# Editing a nanobody against the phosphocarrier protein HPr

The target is the bacterial phosphocarrier protein HPr.

Target sequence: MKKFEYVIKEPVGIHARPASLLVKEASKFKSNIIIFRDEENANVKRLMSLMALGIKCSETVKFEVEGEDEEIAAEQMEKFCQLNL

Starting nanobody, the binder, with both chains numbered sequentially: QVQLQESGGGLVQTGGSLRLSCKASGRFSKIFVMAWSRQAPGKQREFVASIFLKFDITYYSGSVKGRFTVSRDNAKETVYLQMNDLKPEDSAVYYCAADRNPDVEPFSLDYDYWGRGTQVTVSS

Folding the sequences together gives this model.
């Protein structure tokens, strides 16, 4: 299992468009990818669950990545966040 | 309880265009996501495109991105797949799918309802 945290810089937070892009990126990997907002969490590959978290700009989120490709998946997901969130 | 009927398939030359329709009958307002998949002879069914109807959020497989566009007409309870710049590798039976569960993975083929398919054949 790989873990990382990220502070959201996207002004609208993880709204519909940023959420749809995050889902697309996560869907490239076989690993299970879970995002946490405090005590709530969602499977990042599931658009509606991700949007329901209501993650806003300046919030810190945590990712947990587990699977056969977890190393590359966690690395790419963190890079995606840095470039797009 | 949801019935899906595809139409608009046919024979077209490479570089041509076709527009597929998928009409949903019964409880269209309860459908959250609709999708297109395809299956060529001897191959596994593959994801093509999906649309989350409430938000108009769309996803496309890499092999069709930029050439195919999904759209919908709520009054006709229909989703469309516009296929442009068709290639021989696009030849397949195209299936419409739908799900009333909002919590599906958009690139998967895990849908509750399926149509019977329409044949698309792209000649060289």
């Amino acid at each position: 299992m790989k873990k990382f945290e990220y502070v959201i810089k996207e002004p609208v937070g993880i709204h519909a468009r940023p959420a749809s892009l995050l889902v697309k990126e996560a869907s490239k990997f076989k690993s299970n990818i879970i995002i946490f907002r405090d005590e709530e969490n969602a499977n990042v590959k599931r658009l509606m669950s991700l949007m329901a978290l209501g993650i806003k700009c300046s919030e810190t989120v945590k990712f947990e990545v587990e699977g056969e490709d977890e190393e590359i998946a966690a690395e790419q997901m963190e890079k995606f966040c840095q470039l797009n969130l | 309880q949801v019935q899906l009927q595809e139409s608009g398939g046919g024979l077209v030359q490479t570089g041509g265009s076709l527009r597929l329709s998928c009409k949903a009958s019964g409880r269209f307002s309860k459908i959250f996501v609709m999708a297109w998949s395809r299956q060529a002879p001897g191959k596994q069914r593959e994801f093509v495109a999906s649309i989350f109807l409430k938000f108009d959020i769309t996803y496309y497989s890499g092999s069709v991105k930029g050439r195919f566009t999904v759209s919908r007409d709520n009054a006709k309870e229909t989703v469309y797949l516009q296929m442009n710049d068709l290639k021989p590798e696009d030849s397949a039976v195209y299936y419409c799918a739908a799900d009333r569960n909002p919590d599906v993975e958009p690139f998967s083929l895990d849908y509750d309802y399926w149509g019977r398919g329409t044949q698309v054949t792209v000649s060289s």

Every structure and every outcome below is computed, not measured, so each statement about binding is a prediction.

## Round 1: V104I

With V104I, the binder appears, in the predictions, to bind the target just as tightly. The baseline stays as it was. V104 sits in CDR3, where it makes only marginal contact with the target's K45 and R46; I104 makes no lasting contact at all. Next door, the binder's D103 trades a backbone hydrogen bond to the target's R46 for a salt bridge with it, while E105 no longer rests against R46. Isoleucine is only slightly larger than valine and equally nonpolar, which probably explains why so little changes.

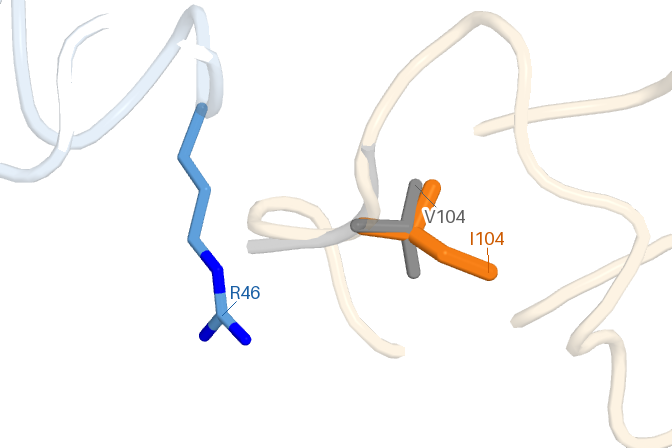
Close-up of V104I near the target's R46, with the old side chain in gray, the new one in orange and the target in blue. Here and below, any dashes link polar atoms that lie close in one sampled model; the discussion ignores those that don't recur across predictions.

## Round 2: V104K and P106G

Probably, V104K and P106G together leave the binder binding the target less tightly, so the baseline is kept. Both positions are in CDR3. V104 lies at the edge of the target's K45 and R46, and P106 rests against the target's V23. Neither new residue is placed reliably by the model, so their contacts cannot be read. The likely trouble is that lysine brings a positive charge towards two basic residues while glycine gives up the side chain that covered V23. The round cannot say which edit costs more.

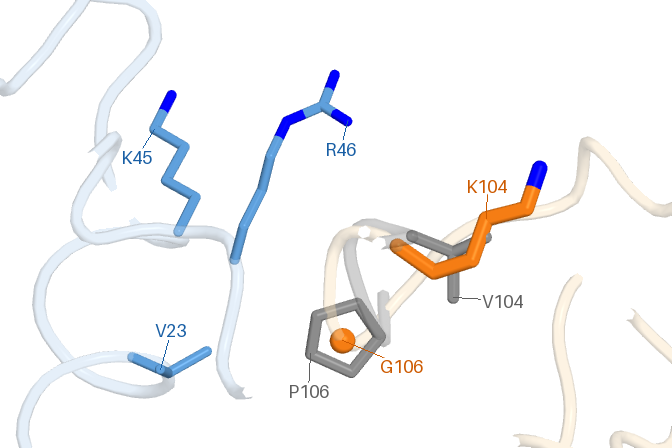
Close-up of V104K and P106G, with the target's V23, K45 and R46.

## Round 3: F52Y and Y59E

Should the binder carry F52Y and Y59E, its affinity for the target is predicted to fall sharply. The baseline does not change. Both residues belong to CDR2. F52 sits against the target's L47; Y59 covers the target's S20 and V23, and its side chain hydrogen-bonds to the backbone of S20. The model gives no dependable position for Y52 or E59. Both edits add polarity beside nonpolar target side chains, which may contribute to the loss, but the two effects are not separated here.

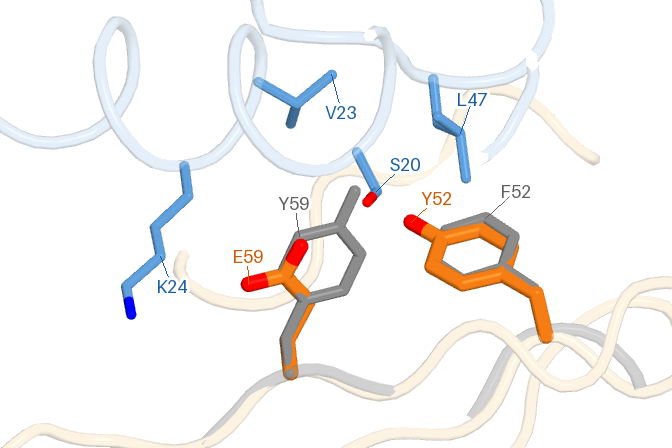
Close-up of F52Y and Y59E laid onto the earlier design's pose, with the target's S20, V23, K24 and L47.

## Round 4: F52Y and R100D

As far as binding the target goes, F52Y with R100D is predicted to be strongly detrimental, and the baseline stands. F52 is again the CDR2 residue resting on the target's L47. R100, in CDR3, has no steady contact with the target, so the baseline contacts offer no reason for an effect there. Neither replacement is positioned with confidence. F52Y is common to this round and the previous one, which draws suspicion to the added hydroxyl near L47, but each time it arrives with a partner.

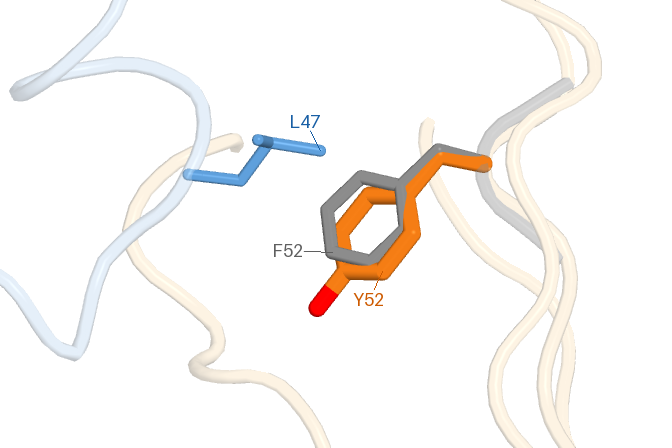
Close-up of F52Y laid onto the earlier design's pose, with the target's L47.

## Round 5: R100E

With R100E, the predicted hold of the binder on the target is unchanged, and so is the baseline. Neither R100 nor E100 steadily touches the target. The one difference is at the binder's D103, which exchanges its backbone hydrogen bond to the target's R46 for a salt bridge with the same residue. Since position 100 stands clear of the interface, reversing its charge probably matters little. That makes charge at 100 a less likely culprit in round 4, although this edit does not test aspartate itself.

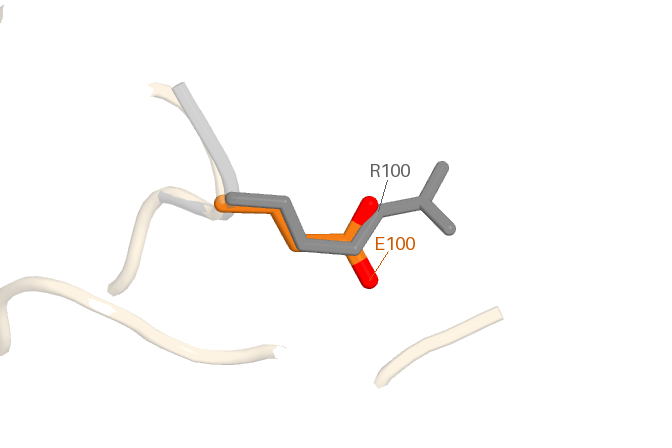
Close-up of R100E, with no target residue close enough to be drawn.

## Round 6: F32W, I57V and D103L

In our computational screen, the trio F32W, I57V and D103L was predicted to weaken binding greatly. The baseline is retained. F32, in CDR1, has no steady target contact. I57, in CDR2, nestles against the target's A16, S20 and L47. D103, in CDR3, hydrogen-bonds to the target's R46 through its backbone, lies against that residue, and hydrogen-bonds to S49. None of the three new side chains has a trustworthy placement. Leucine cannot offer a negative charge to the basic R46, a plausible part of the loss, but the three edits cannot be told apart.

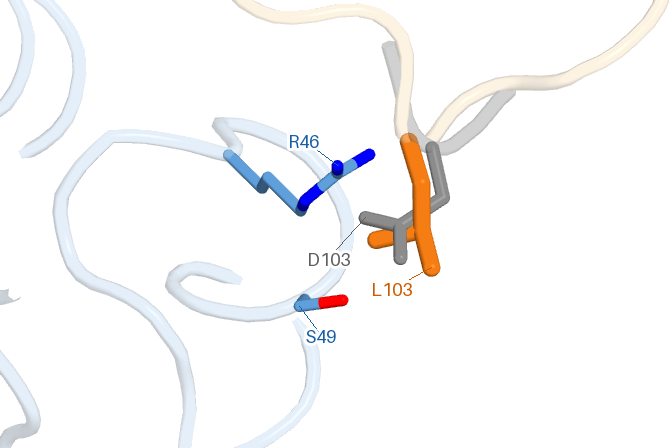
Close-up of D103L laid onto the earlier design's pose, with the target's R46 and S49.

## Round 7: V104Y and E105Y

With V104Y and E105Y, the binder appears, by prediction, to bind the target less tightly, and the baseline remains in place. In CDR3, V104 grazes the target's K45 and R46, while E105 lies squarely against both. The tyrosines' positions are uncertain, so no new contacts can be claimed for them. Replacing E105 removes a negative charge that suits these two basic residues, which may account for some of the loss. The bulkier residue at 104 could also contribute.

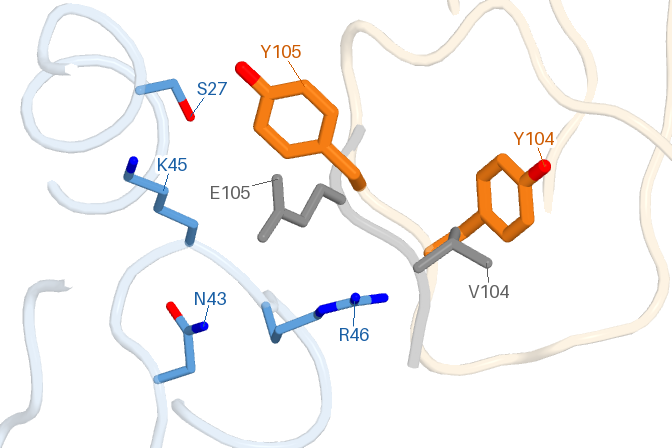
Close-up of V104Y and E105Y, with the target's S27, N43, K45 and R46.

## Round 8: K30S, V104I and P106V

Probably, K30S, V104I and P106V together leave the binder binding the target more tightly, and all three enter the baseline. Position 30, in CDR1, has no steady target contact before or after. I104 keeps a marginal contact with the target's K45 and R46 and extends it to L47. V106 still covers the target's V23 and adds a hydrogen bond between its backbone and that of K45, while D103 stops resting against R46. Valine constrains the backbone less than proline, which may favor the new bond. V104I alone was neutral in round 1, so the gain probably needs one or both of the other edits.

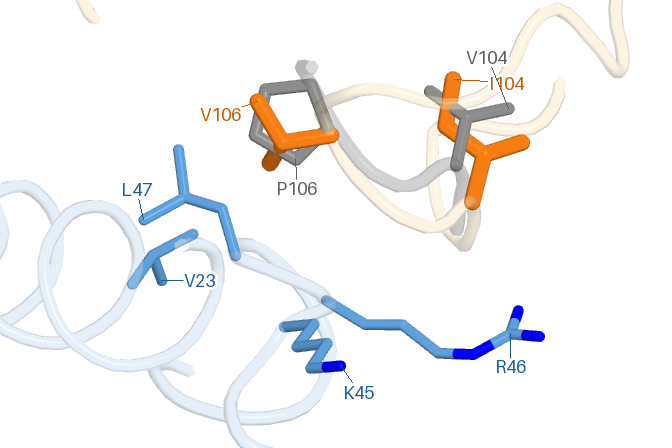
Close-up of V104I and P106V, with the target's V23, K45, R46 and L47.

## Round 9: Y59L, I104Q and V106E

Should the binder carry Y59L, I104Q and V106E, its affinity for the target is predicted to fall steeply. The baseline keeps its round 8 residues. There, Y59 rests against the target's S20, V23 and K24 and hydrogen-bonds to the S20 backbone; I104 skims K45, R46 and L47; V106 covers V23 and is tied to K45 through the backbone. The model places none of the replacements reliably. A charged glutamate is a poor match for nonpolar V23, one possible reason among three edits that cannot be disentangled.

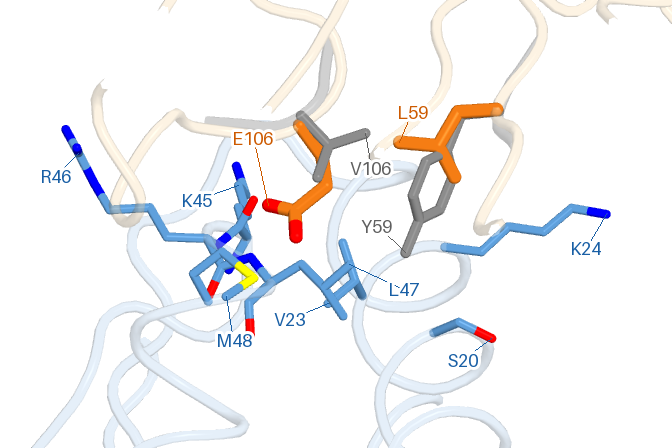
Close-up of Y59L and V106E laid onto the earlier design's pose, with the target's S20, V23, K24, K45, R46, L47 and M48.

## Round 10: F32N

As far as binding the target goes, F32N is predicted to be beneficial, and N32 joins the baseline. This CDR1 position has no steady contact with the target as phenylalanine, and none as asparagine. The edit swaps a large nonpolar ring for a small polar side chain, but the contacts do not show why that should help.

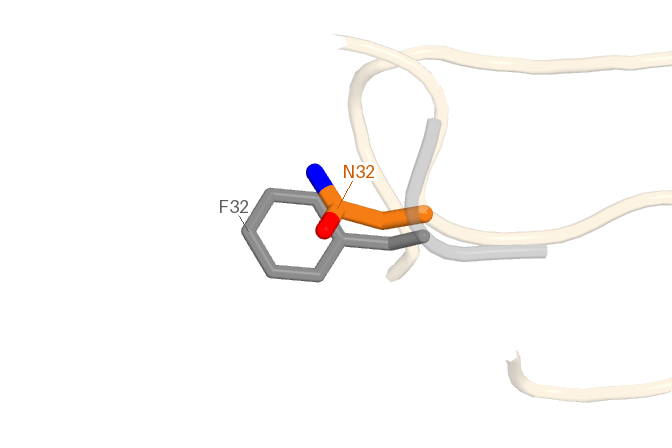
Close-up of F32N, with no target residue close enough to be drawn.

## Round 11: D99N

With D99N, the predicted hold of the binder on the target tightens, and N99 is carried forward. Position 99 is in CDR3 and makes no steady target contact with either residue. The edit removes a negative charge while keeping a similar size. Elsewhere, the binder's D103 gains contact with the target's M48. That may be part of the improvement, though the contacts do not reveal how a change at 99 would produce it.

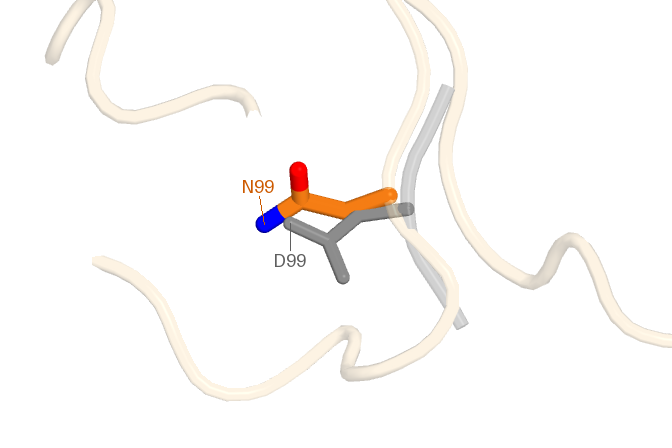
Close-up of D99N, with no target residue close enough to be drawn.

## Round 12: F55L and Y59F

In our computational screen, F55L and Y59F together were predicted to strengthen binding, and both are carried forward. Each lies in CDR2. L55 keeps the contacts F55 had with the target's M48 and M51. F59 gives up the tyrosine's hydrogen bond to the S20 backbone but stays against S20 and V23 and reaches L47, which the binder's V106 now touches too. A less polar ring probably suits V23 and L47, but the benefit cannot be divided between the two edits.

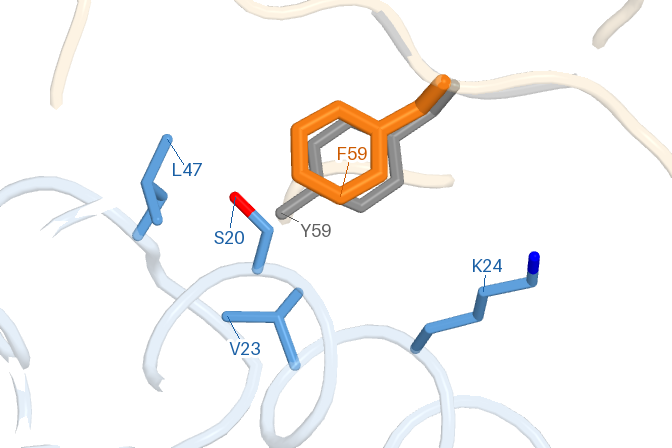
Close-up of Y59F, with the target's S20, V23, K24 and L47.

## Round 13: F52Q

With F52Q, the binder appears, in the predictions, to bind the target less tightly, so F52 stays in the baseline. In CDR2, F52 rests firmly against the target's L47 and M48; Q52 has only fleeting contact with them. The binder's I57 loses A16, and D103 gives up its salt bridge with R46 while its side chain gains a hydrogen bond to the backbone of S49. A polar amide is probably a weaker partner than an aromatic ring for two nonpolar side chains. Here the edit stands alone, so the predicted loss belongs to it.

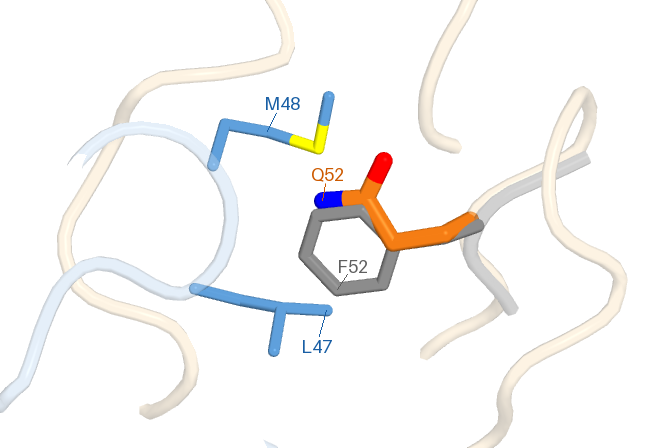
Close-up of F52Q, with the target's L47 and M48.

## Round 14: F107Y

Probably, F107Y leaves the binder binding the target just as tightly, and the baseline keeps F107. This CDR3 residue lies against the target's K24 and S27, and tyrosine retains both contacts. The aromatic ring is preserved, and the extra hydroxyl brings no new target contact, which fits the flat outcome.

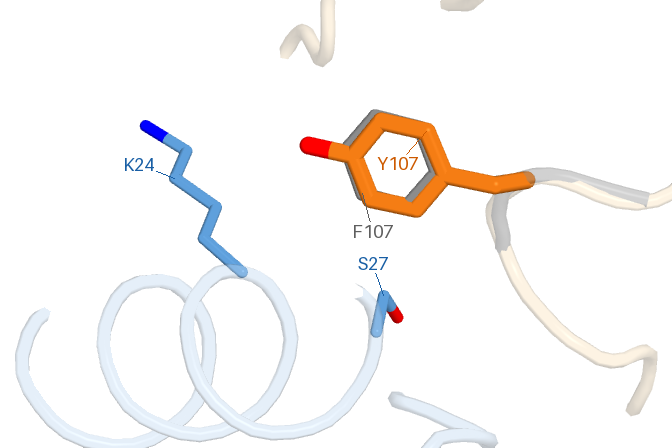
Close-up of F107Y, with the target's K24 and S27.

## Round 15: D103N and V106P

Should the binder carry D103N and V106P, its affinity for the target is predicted to fall heavily. The baseline is untouched. In CDR3, N103 keeps the backbone hydrogen bond to the target's R46 and the bond to S49, but loses the salt bridge with R46 and the contact with M48. P106 still covers V23, yet loses L47 and the backbone bond with K45. Asparagine is neutral and cannot form that salt bridge, a likely contributor, but the share owed to each edit is unknown.

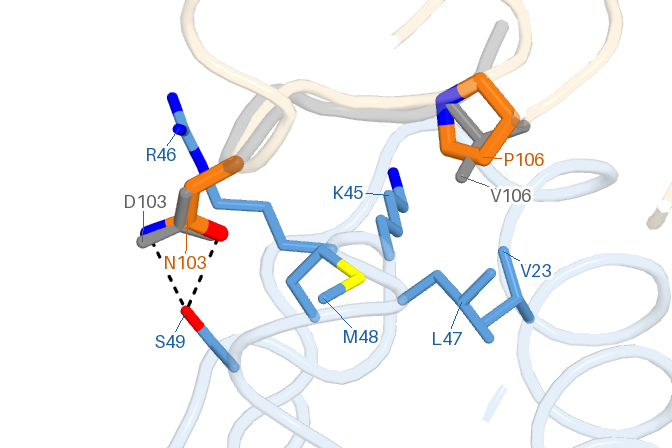
Close-up of D103N and V106P, with the target's V23, K45, R46, L47, M48 and S49.

## Round 16: N32K and F59Y

As far as binding the target goes, N32K with F59Y is predicted to be detrimental, and the baseline holds. K32, in CDR1, makes no steady target contact, just like N32. In CDR2, Y59 regains the side-chain hydrogen bond to the S20 backbone and keeps S20 and V23, but loses L47. The binder's V106 also loses L47, and I57 trades A16 for S20. The regained bond may not repay the lost nonpolar contact, though an effect of K32 cannot be excluded.

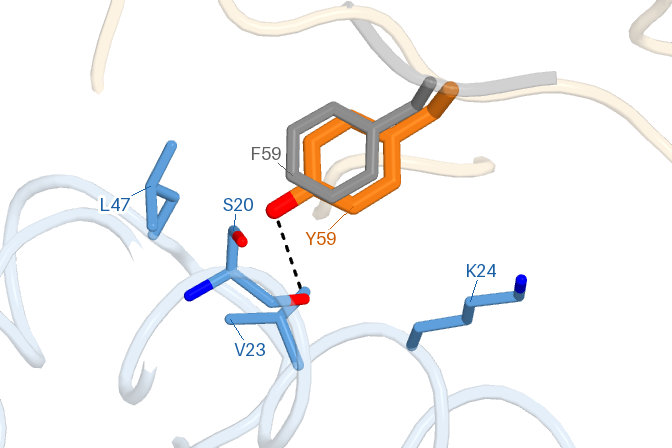
Close-up of F59Y, with the target's S20, V23, K24 and L47.

## The final design

The best design is the one reached in round 12. It carries K30S, F32N, F55L, Y59F, D99N, V104I and P106V, and is predicted to bind far better than the starting nanobody.

Final binder sequence: QVQLQESGGGLVQTGGSLRLSCKASGRFSSINVMAWSRQAPGKQREFVASIFLKLDITFYSGSVKGRFTVSRDNAKETVYLQMNDLKPEDSAVYYCAANRNPDIEVFSLDYDYWGRGTQVTVSS

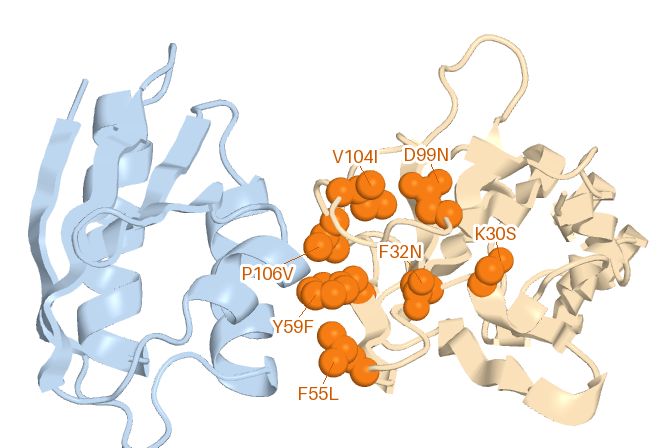
The whole final complex, with the target in pale blue, the binder in pale orange and the side chains that differ from the start as orange spheres.

## What this target wants from a binder

The predictions favor a nonpolar CDR2 surface over the target's A16, V23, L47, M48 and M51. Position 52 wants phenylalanine: glutamine alone weakens the predicted binding, and tyrosine appears only in losing pairs. Leucine serves well at 55, isoleucine is the best-supported choice at 57, and phenylalanine is favored at 59, although the evidence at these three comes from combined edits.

CDR3 should meet the basic K45 and R46 with acidic side chains. Aspartate at 103 and glutamate at 105 fit that need, and the combinations that replace them all lose. Valine at 106 covers V23 and L47 and bonds to K45 through its backbone; glycine, glutamate and a return to proline all occur in losing combinations. Position 107 accepts either phenylalanine or tyrosine. Position 104 tolerates valine or isoleucine, while lysine, tyrosine and glutamine there come only with losses.

Residues away from the contacts still deserve attention: asparagine is favored at 32 and 99 for reasons the contacts do not show. Above all, the predictions advise against putting polar or charged groups over the nonpolar patch, or giving up the acidic residues that face K45 and R46.